A proline, nonpolar and rigid, sits in a loop among the strands of our target, the DUF1775 domain-containing protein from Tianweitania sediminis. We follow a 65-residue minibinder against this protein, making each candidate from the best so far, called the working design. Every structure and outcome here is computed, and none is measured.

Target sequence: MLKLAAAAAMTAALMGQALAHVSIEPAEAPAESTYKGVLKVGHGCEGAATTSIRVQIPEGVIAVKPMPKAGWELSTKVESYSEPVRYYDQSLTEGVREIAWTGGKLPDDWYDEFVFRARLPKAEPGTVIRFPVVQDCEATTVRWIEVPAEGQDSHDLKEPAPEVTITPAAPHHH

Starting binder: QDDEEVTDAEIERRIPPGAGEFFLEPLPPDEDGEEWARYLEQYERWAEEVVRQLRAARRARRRQR

The first candidate makes three changes to the binder: Arg14→Met in the first helix, and Pro16→Trp and Glu25→Tyr in loops. The start has no reliable pose from which to read contacts. Judged against it, the trio improves predicted binding and becomes the working design. Trp16 rests on target Gln56, Glu79, Arg97 and Glu98, while Met14 meets target Glu59 and makes a backbone hydrogen bond to Arg97. Tyr25 only grazes the surface. The larger nonpolar area at position 16 may help, but no single change can take the credit.

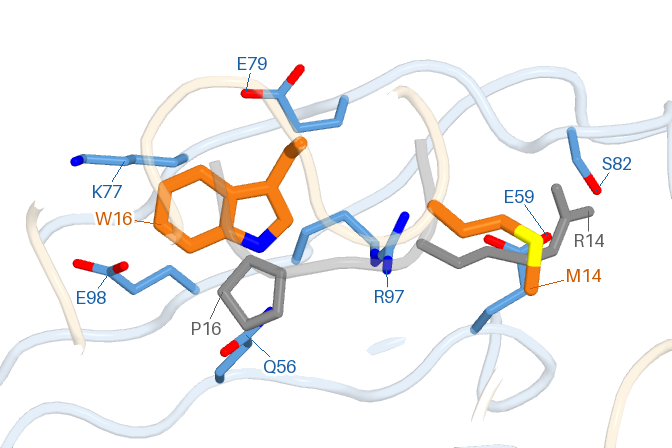
Pro16→Trp and Arg14→Met, with the old binder overlaid on the new pose: old side chains are gray, new ones orange, and target residues, including Glu59, Glu79 and Arg97, blue. Dashes in these pictures mark polar contacts in a single prediction; the text goes by what most predictions agree on, which may be fewer bonds.

Next comes Glu48→Arg, at a third-helix position with no lasting target contact. The predicted outcome is a large improvement, and we keep it. Arg48 makes no lasting contact either, but binder Trp46 gains packing on target Pro58 and a hydrogen bond to the backbone of Arg130. The effect is probably indirect, perhaps through the binder's charge balance or the seating of this helix.

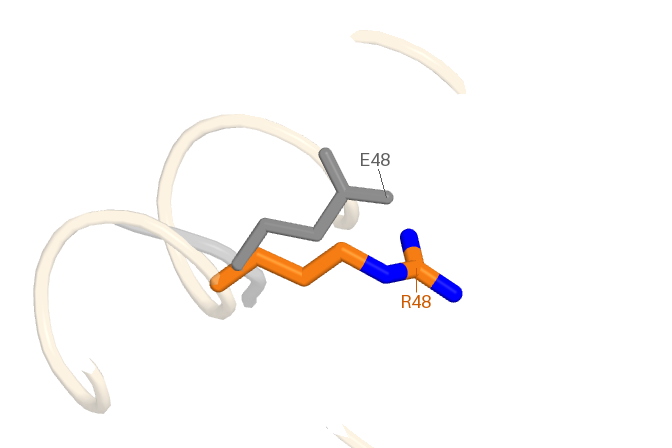
Glu48→Arg, with no target residue near enough to draw.

Phe22→Trp enlarges a second-helix ring that nestles among target Arg54, Val55, Gln56, Glu98, Pro132, Val133 and Val134. Modelled affinity moves sharply downward. Trp22 hydrogen-bonds to target Glu98 but loses the proline and the valines, suggesting that the bigger ring cannot fit the nonpolar part of this pocket.

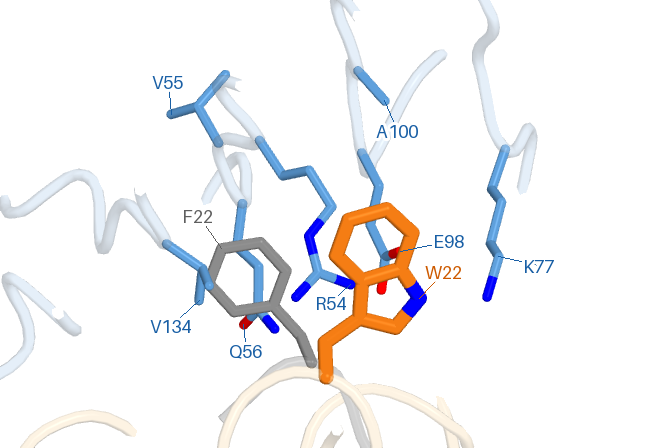
Phe22→Trp beside target Arg54, Gln56, Glu98 and Val134.

The following candidate combines Trp16→Asp, Phe22→Ala, Trp46→Tyr and Glu49→Gln. Trp16 lies by target Glu79, Phe22 fills its pocket, Trp46 touches target Pro58 and Pro132, and Glu49 forms a salt bridge with target Arg130. Against the working design, predicted binding is greatly diminished, and no reliable pose remains. Removing two rings, shrinking another and neutralizing a charge could each contribute.

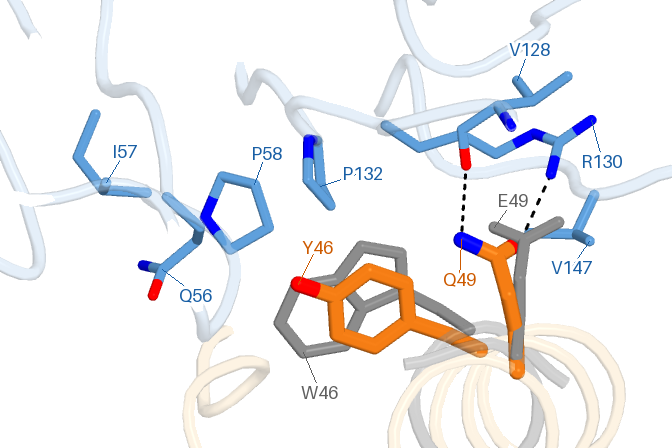
Trp46→Tyr and Glu49→Gln near target Pro58, Arg130 and Pro132.

Now consider Met14→Gln, Phe22→Ile and Leu54→Tyr. Besides the pocket ring, these replace a methionine that now only brushes target Glu59 and Ser82, and a leucine lying against Glu59. The computed result is a heavy loss, with the binder's placement uncertain. Branched isoleucine may be a poor substitute for a flat ring, though the other changes could also matter.

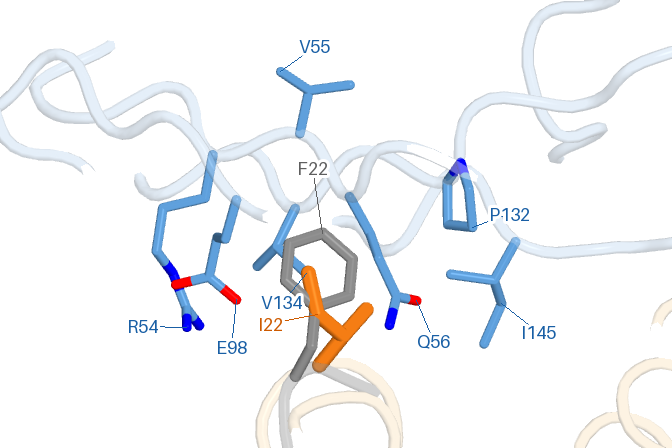
Phe22→Ile among target Arg54, Val55, Pro132 and Val134.

Phe23→Trp, Val50→His and Ala60→Leu all add bulk. The original residues touch, respectively, target Pro132 and Ile145, Glu59, and Lys122. Expected affinity moves downward. Yet Trp23 adds a hydrogen bond to target Gln56, His50 reaches target Pro58, and Leu60 extends to target Ala123 and Glu124. The contacts do not explain the decline, and they show that touching more need not make a better design.

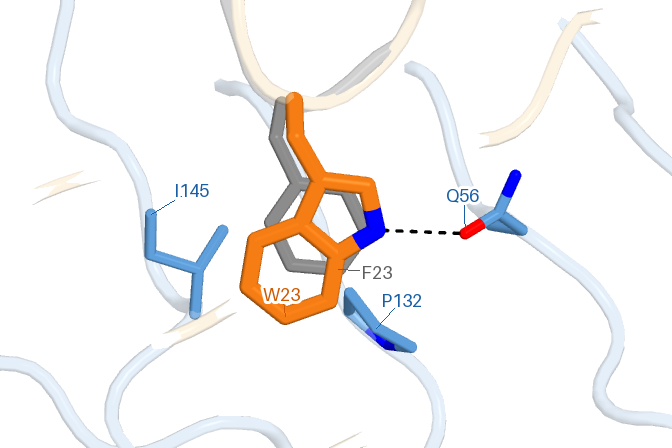
Phe23→Trp with target Gln56, Pro132 and Ile145.

Leu24→Glu puts a charge on a second-helix residue whose backbone hydrogen-bonds to target Arg143. The change confers much weaker predicted binding, without a dependable pose. Glutamate could in principle make the same backbone bond, so leucine may serve to hold this stretch of the binder in shape.

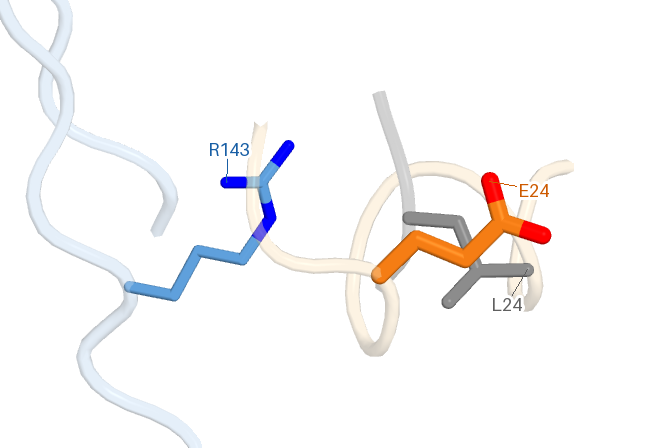
Leu24→Glu next to target Arg143.

One position earlier, Phe23→Pro replaces a residue that leans on target Pro132 and Ile145 and bonds through its backbone to Arg143. The modelled outcome is a large loss, and the docking becomes uncertain. Proline removes the aromatic ring, lacks an amide hydrogen and often distorts helices, any of which could unsettle this segment.

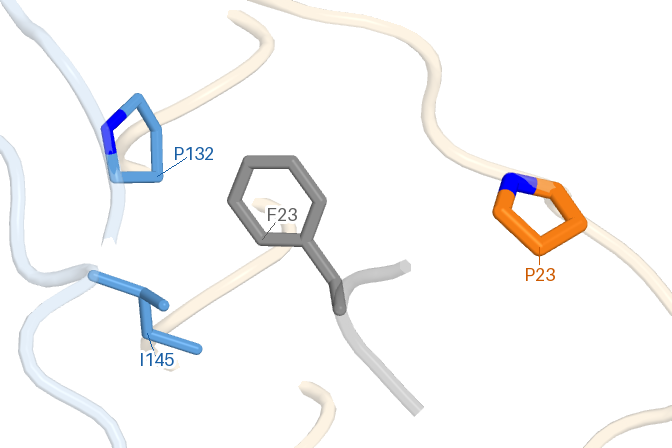
Phe23→Pro, overlaid on the earlier pose, beside target Pro132 and Ile145.

Another candidate carries Trp16→Asn, Phe22→Ala, Trp46→Gln and Gln53→Leu. The three aromatics all touch target Gln56, while binder Gln53 contacts target Thr127 and hydrogen-bonds to the backbone of Val128. Predicted affinity falls steeply, leaving no trustworthy pose. Lost aromatic packing is a plausible cause, and leucine also cannot make glutamine's side-chain bond.

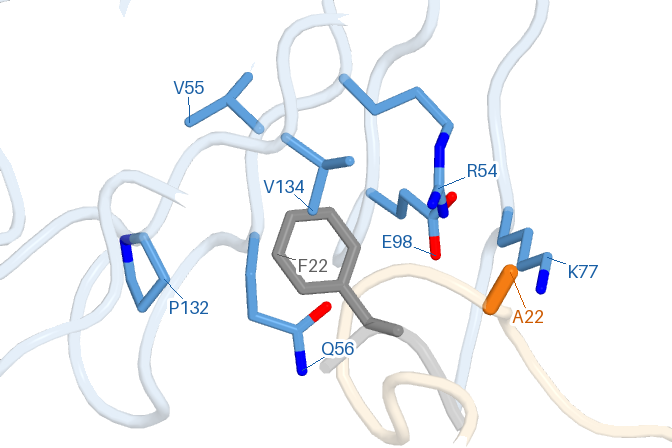
Phe22→Ala, overlaid on the earlier pose, with target Val55, Gln56, Pro132 and Val134.

Phe22→Asn, Tyr39→Glu and Val50→Leu alter the pocket ring, a third-helix tyrosine lying on target Arg143 and Ile145, and the valine beside target Glu59. Compared with the working design, computed binding is far poorer, and the binder cannot be placed with confidence. Small polar or charged groups probably cover nonpolar surface less well than rings do, although no change is isolated here.

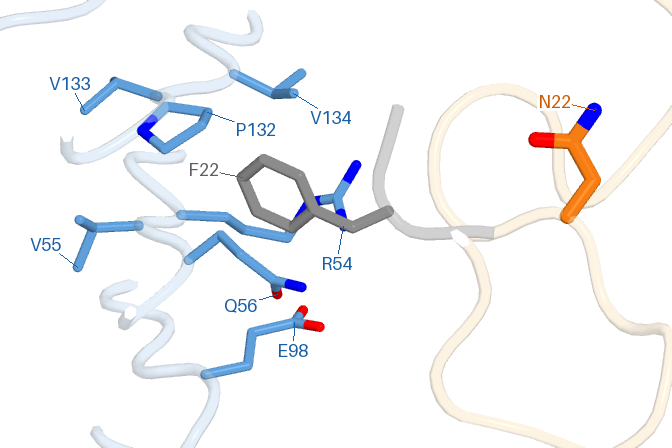
Phe22→Asn amid target Val55, Pro132, Val133 and Val134.

Tyr25→Ser trims a loop residue that hydrogen-bonds to target Arg54 through its backbone. The predicted outcome is an improvement, so this becomes the working design. Ser25 preserves the bond, and binder Ala19 gains a backbone hydrogen bond to target Gln56. The ring appears dispensable, and a smaller residue may let the neighbouring helix settle.

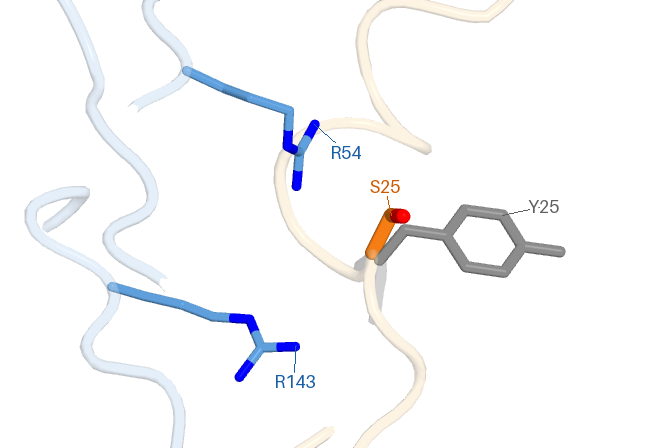
Tyr25→Ser with target Arg54 and Arg143.

We next try Met14→Arg, Trp16→Leu and Gln64→Arg. Trp16 covers target Gln56, Glu79 and Arg97, whereas Met14 skims target Glu59 and Ser82, and Gln64 skims target Lys122. Modelled affinity drops markedly. Arg14 meets target Ser82, but Leu16 finds no stable contact and binder Ala19 loses its bond. Arg64 brings a positive charge close to target Lys122, so repulsion may compound the lost contacts.

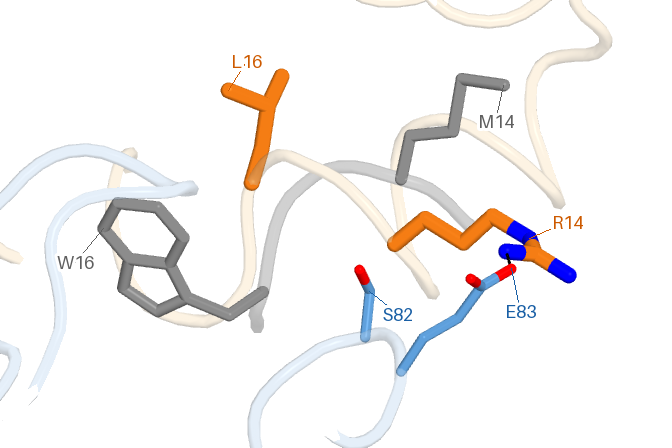
Trp16→Leu and Met14→Arg near target Ser82 and Glu83, with the old binder overlaid on the new pose.

Met14→Ser, Phe23→Leu, Tyr39→Trp and Trp46→Met come together. Met14 is peripheral, Phe23 and Tyr39 share target Ile145, and Trp46 spans target Gln56, Pro58 and Pro132. The set confers greatly reduced binding in the prediction. Trp39 keeps the tyrosine's partners, but Leu23 loses target Pro132, and Met46 lacks the hydrogen bond to target Arg130. Ser14 makes no steady contact, and binder Trp16 shifts onto the two target prolines, suggesting an interface rearranged around the missing rings.

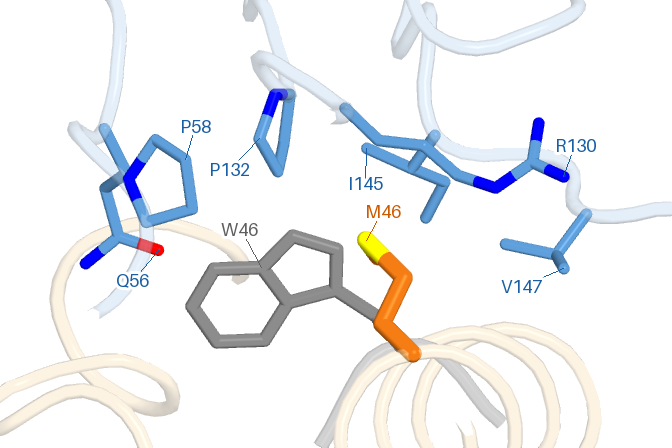
Trp46→Met with target Pro58, Arg130, Pro132 and Val147.

Near the end of the third helix, Arg61→Asn replaces a residue that forms a salt bridge with target Glu83 and rests on Lys122. The expected outcome is essentially no change, and the working design stays. Asn61 only grazes that lysine, while binder Trp16 picks up a hydrogen bond to target Gln56. The bridge may be worth little, as is common at an interface's wet edge.

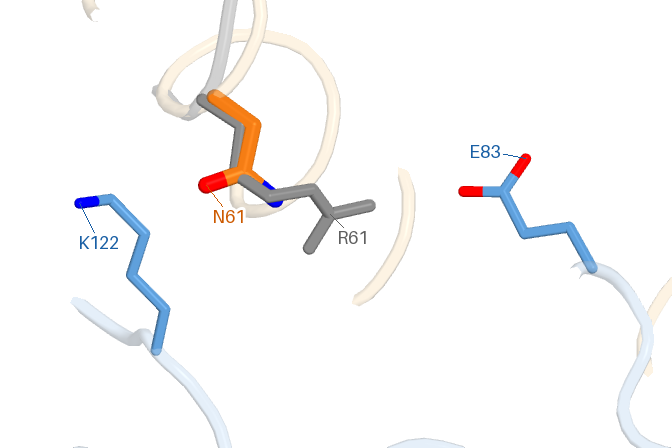
Arg61→Asn beside target Glu83 and Lys122.

Gln42→Lys changes a third-helix residue that lies against target Ile145 and Glu146 and hydrogen-bonds to the backbone of Val147. Computed affinity moves far downward, with no credible pose. Lysine probably cannot reproduce the fit of the neutral amide, despite the nearby acid.

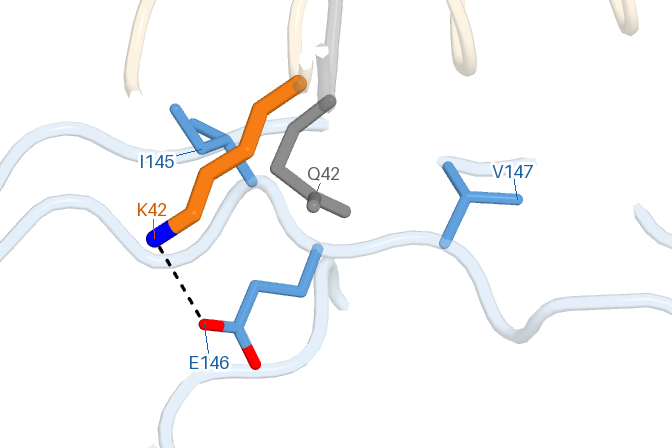
Gln42→Lys with target Ile145, Glu146 and Val147.

A further candidate joins Trp16→Ser, Gly20→Leu, Glu21→Arg and Asp32→Glu. Of the old residues, only Trp16 consistently touches the target, at Gln56, Glu79 and Arg97. Judged against the working design, predicted binding improves, and all four are kept. Ser16 and the backbone of binder Gly18 hydrogen-bond to target Glu79, and binder Ala19 trades its bond to target Gln56 for packing. The other three new residues make no steady contact, though replacing glycine may stabilize the second helix. Either effect could underlie the gain.

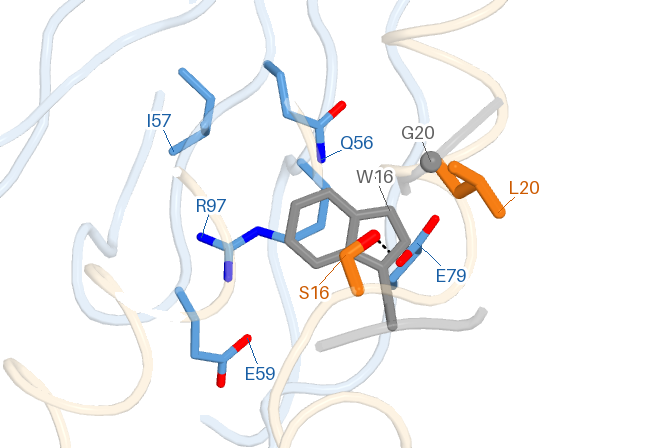
Trp16→Ser and Gly20→Leu near target Gln56, Glu79 and Arg97.

That candidate is the best overall, with a confidently modelled interface and far better predicted binding than the start. Its net changes are Arg14→Met, Pro16→Ser, Gly20→Leu, Glu21→Arg, Glu25→Ser, Asp32→Glu and Glu48→Arg.

Final binder: QDDEEVTDAEIERMISPGALRFFLSPLPPDEEGEEWARYLEQYERWAREVVRQLRAARRARRRQR

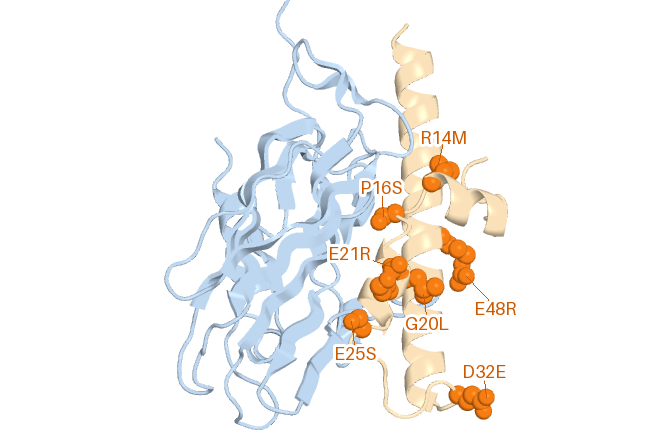
The final complex, with the target pale blue, the binder pale orange, and side chains that differ from the start as orange spheres.

For this target, the predictions favor aromatic rings gathered around its Pro132. Binder position 22 suits phenylalanine, which reaches valines that tryptophan misses. Binder Phe23 covers target Ile145, and Trp46 combines packing with a bond to the backbone of target Arg130, though it was only ever changed alongside other residues. Along the third helix, the predictions favor glutamine at 42, bonded to the backbone of target Val147. Binder Tyr39, Glu49 and Gln53 add polar links to target Arg143, Arg130 and Val128, but their individual worth is untested.

Around this core, the predictions favor a binder with arginine over glutamate at 48, serine over tyrosine at 25, and a residue at 16 that engages target Glu79 and Arg97, as tryptophan and serine each do in their settings. Position 61 appears tolerant. They argue against replacing Phe22, stripping several rings at once, putting lysine at 42, or placing proline at 23 or glutamate at 24, where the binder's backbone meets target Arg143.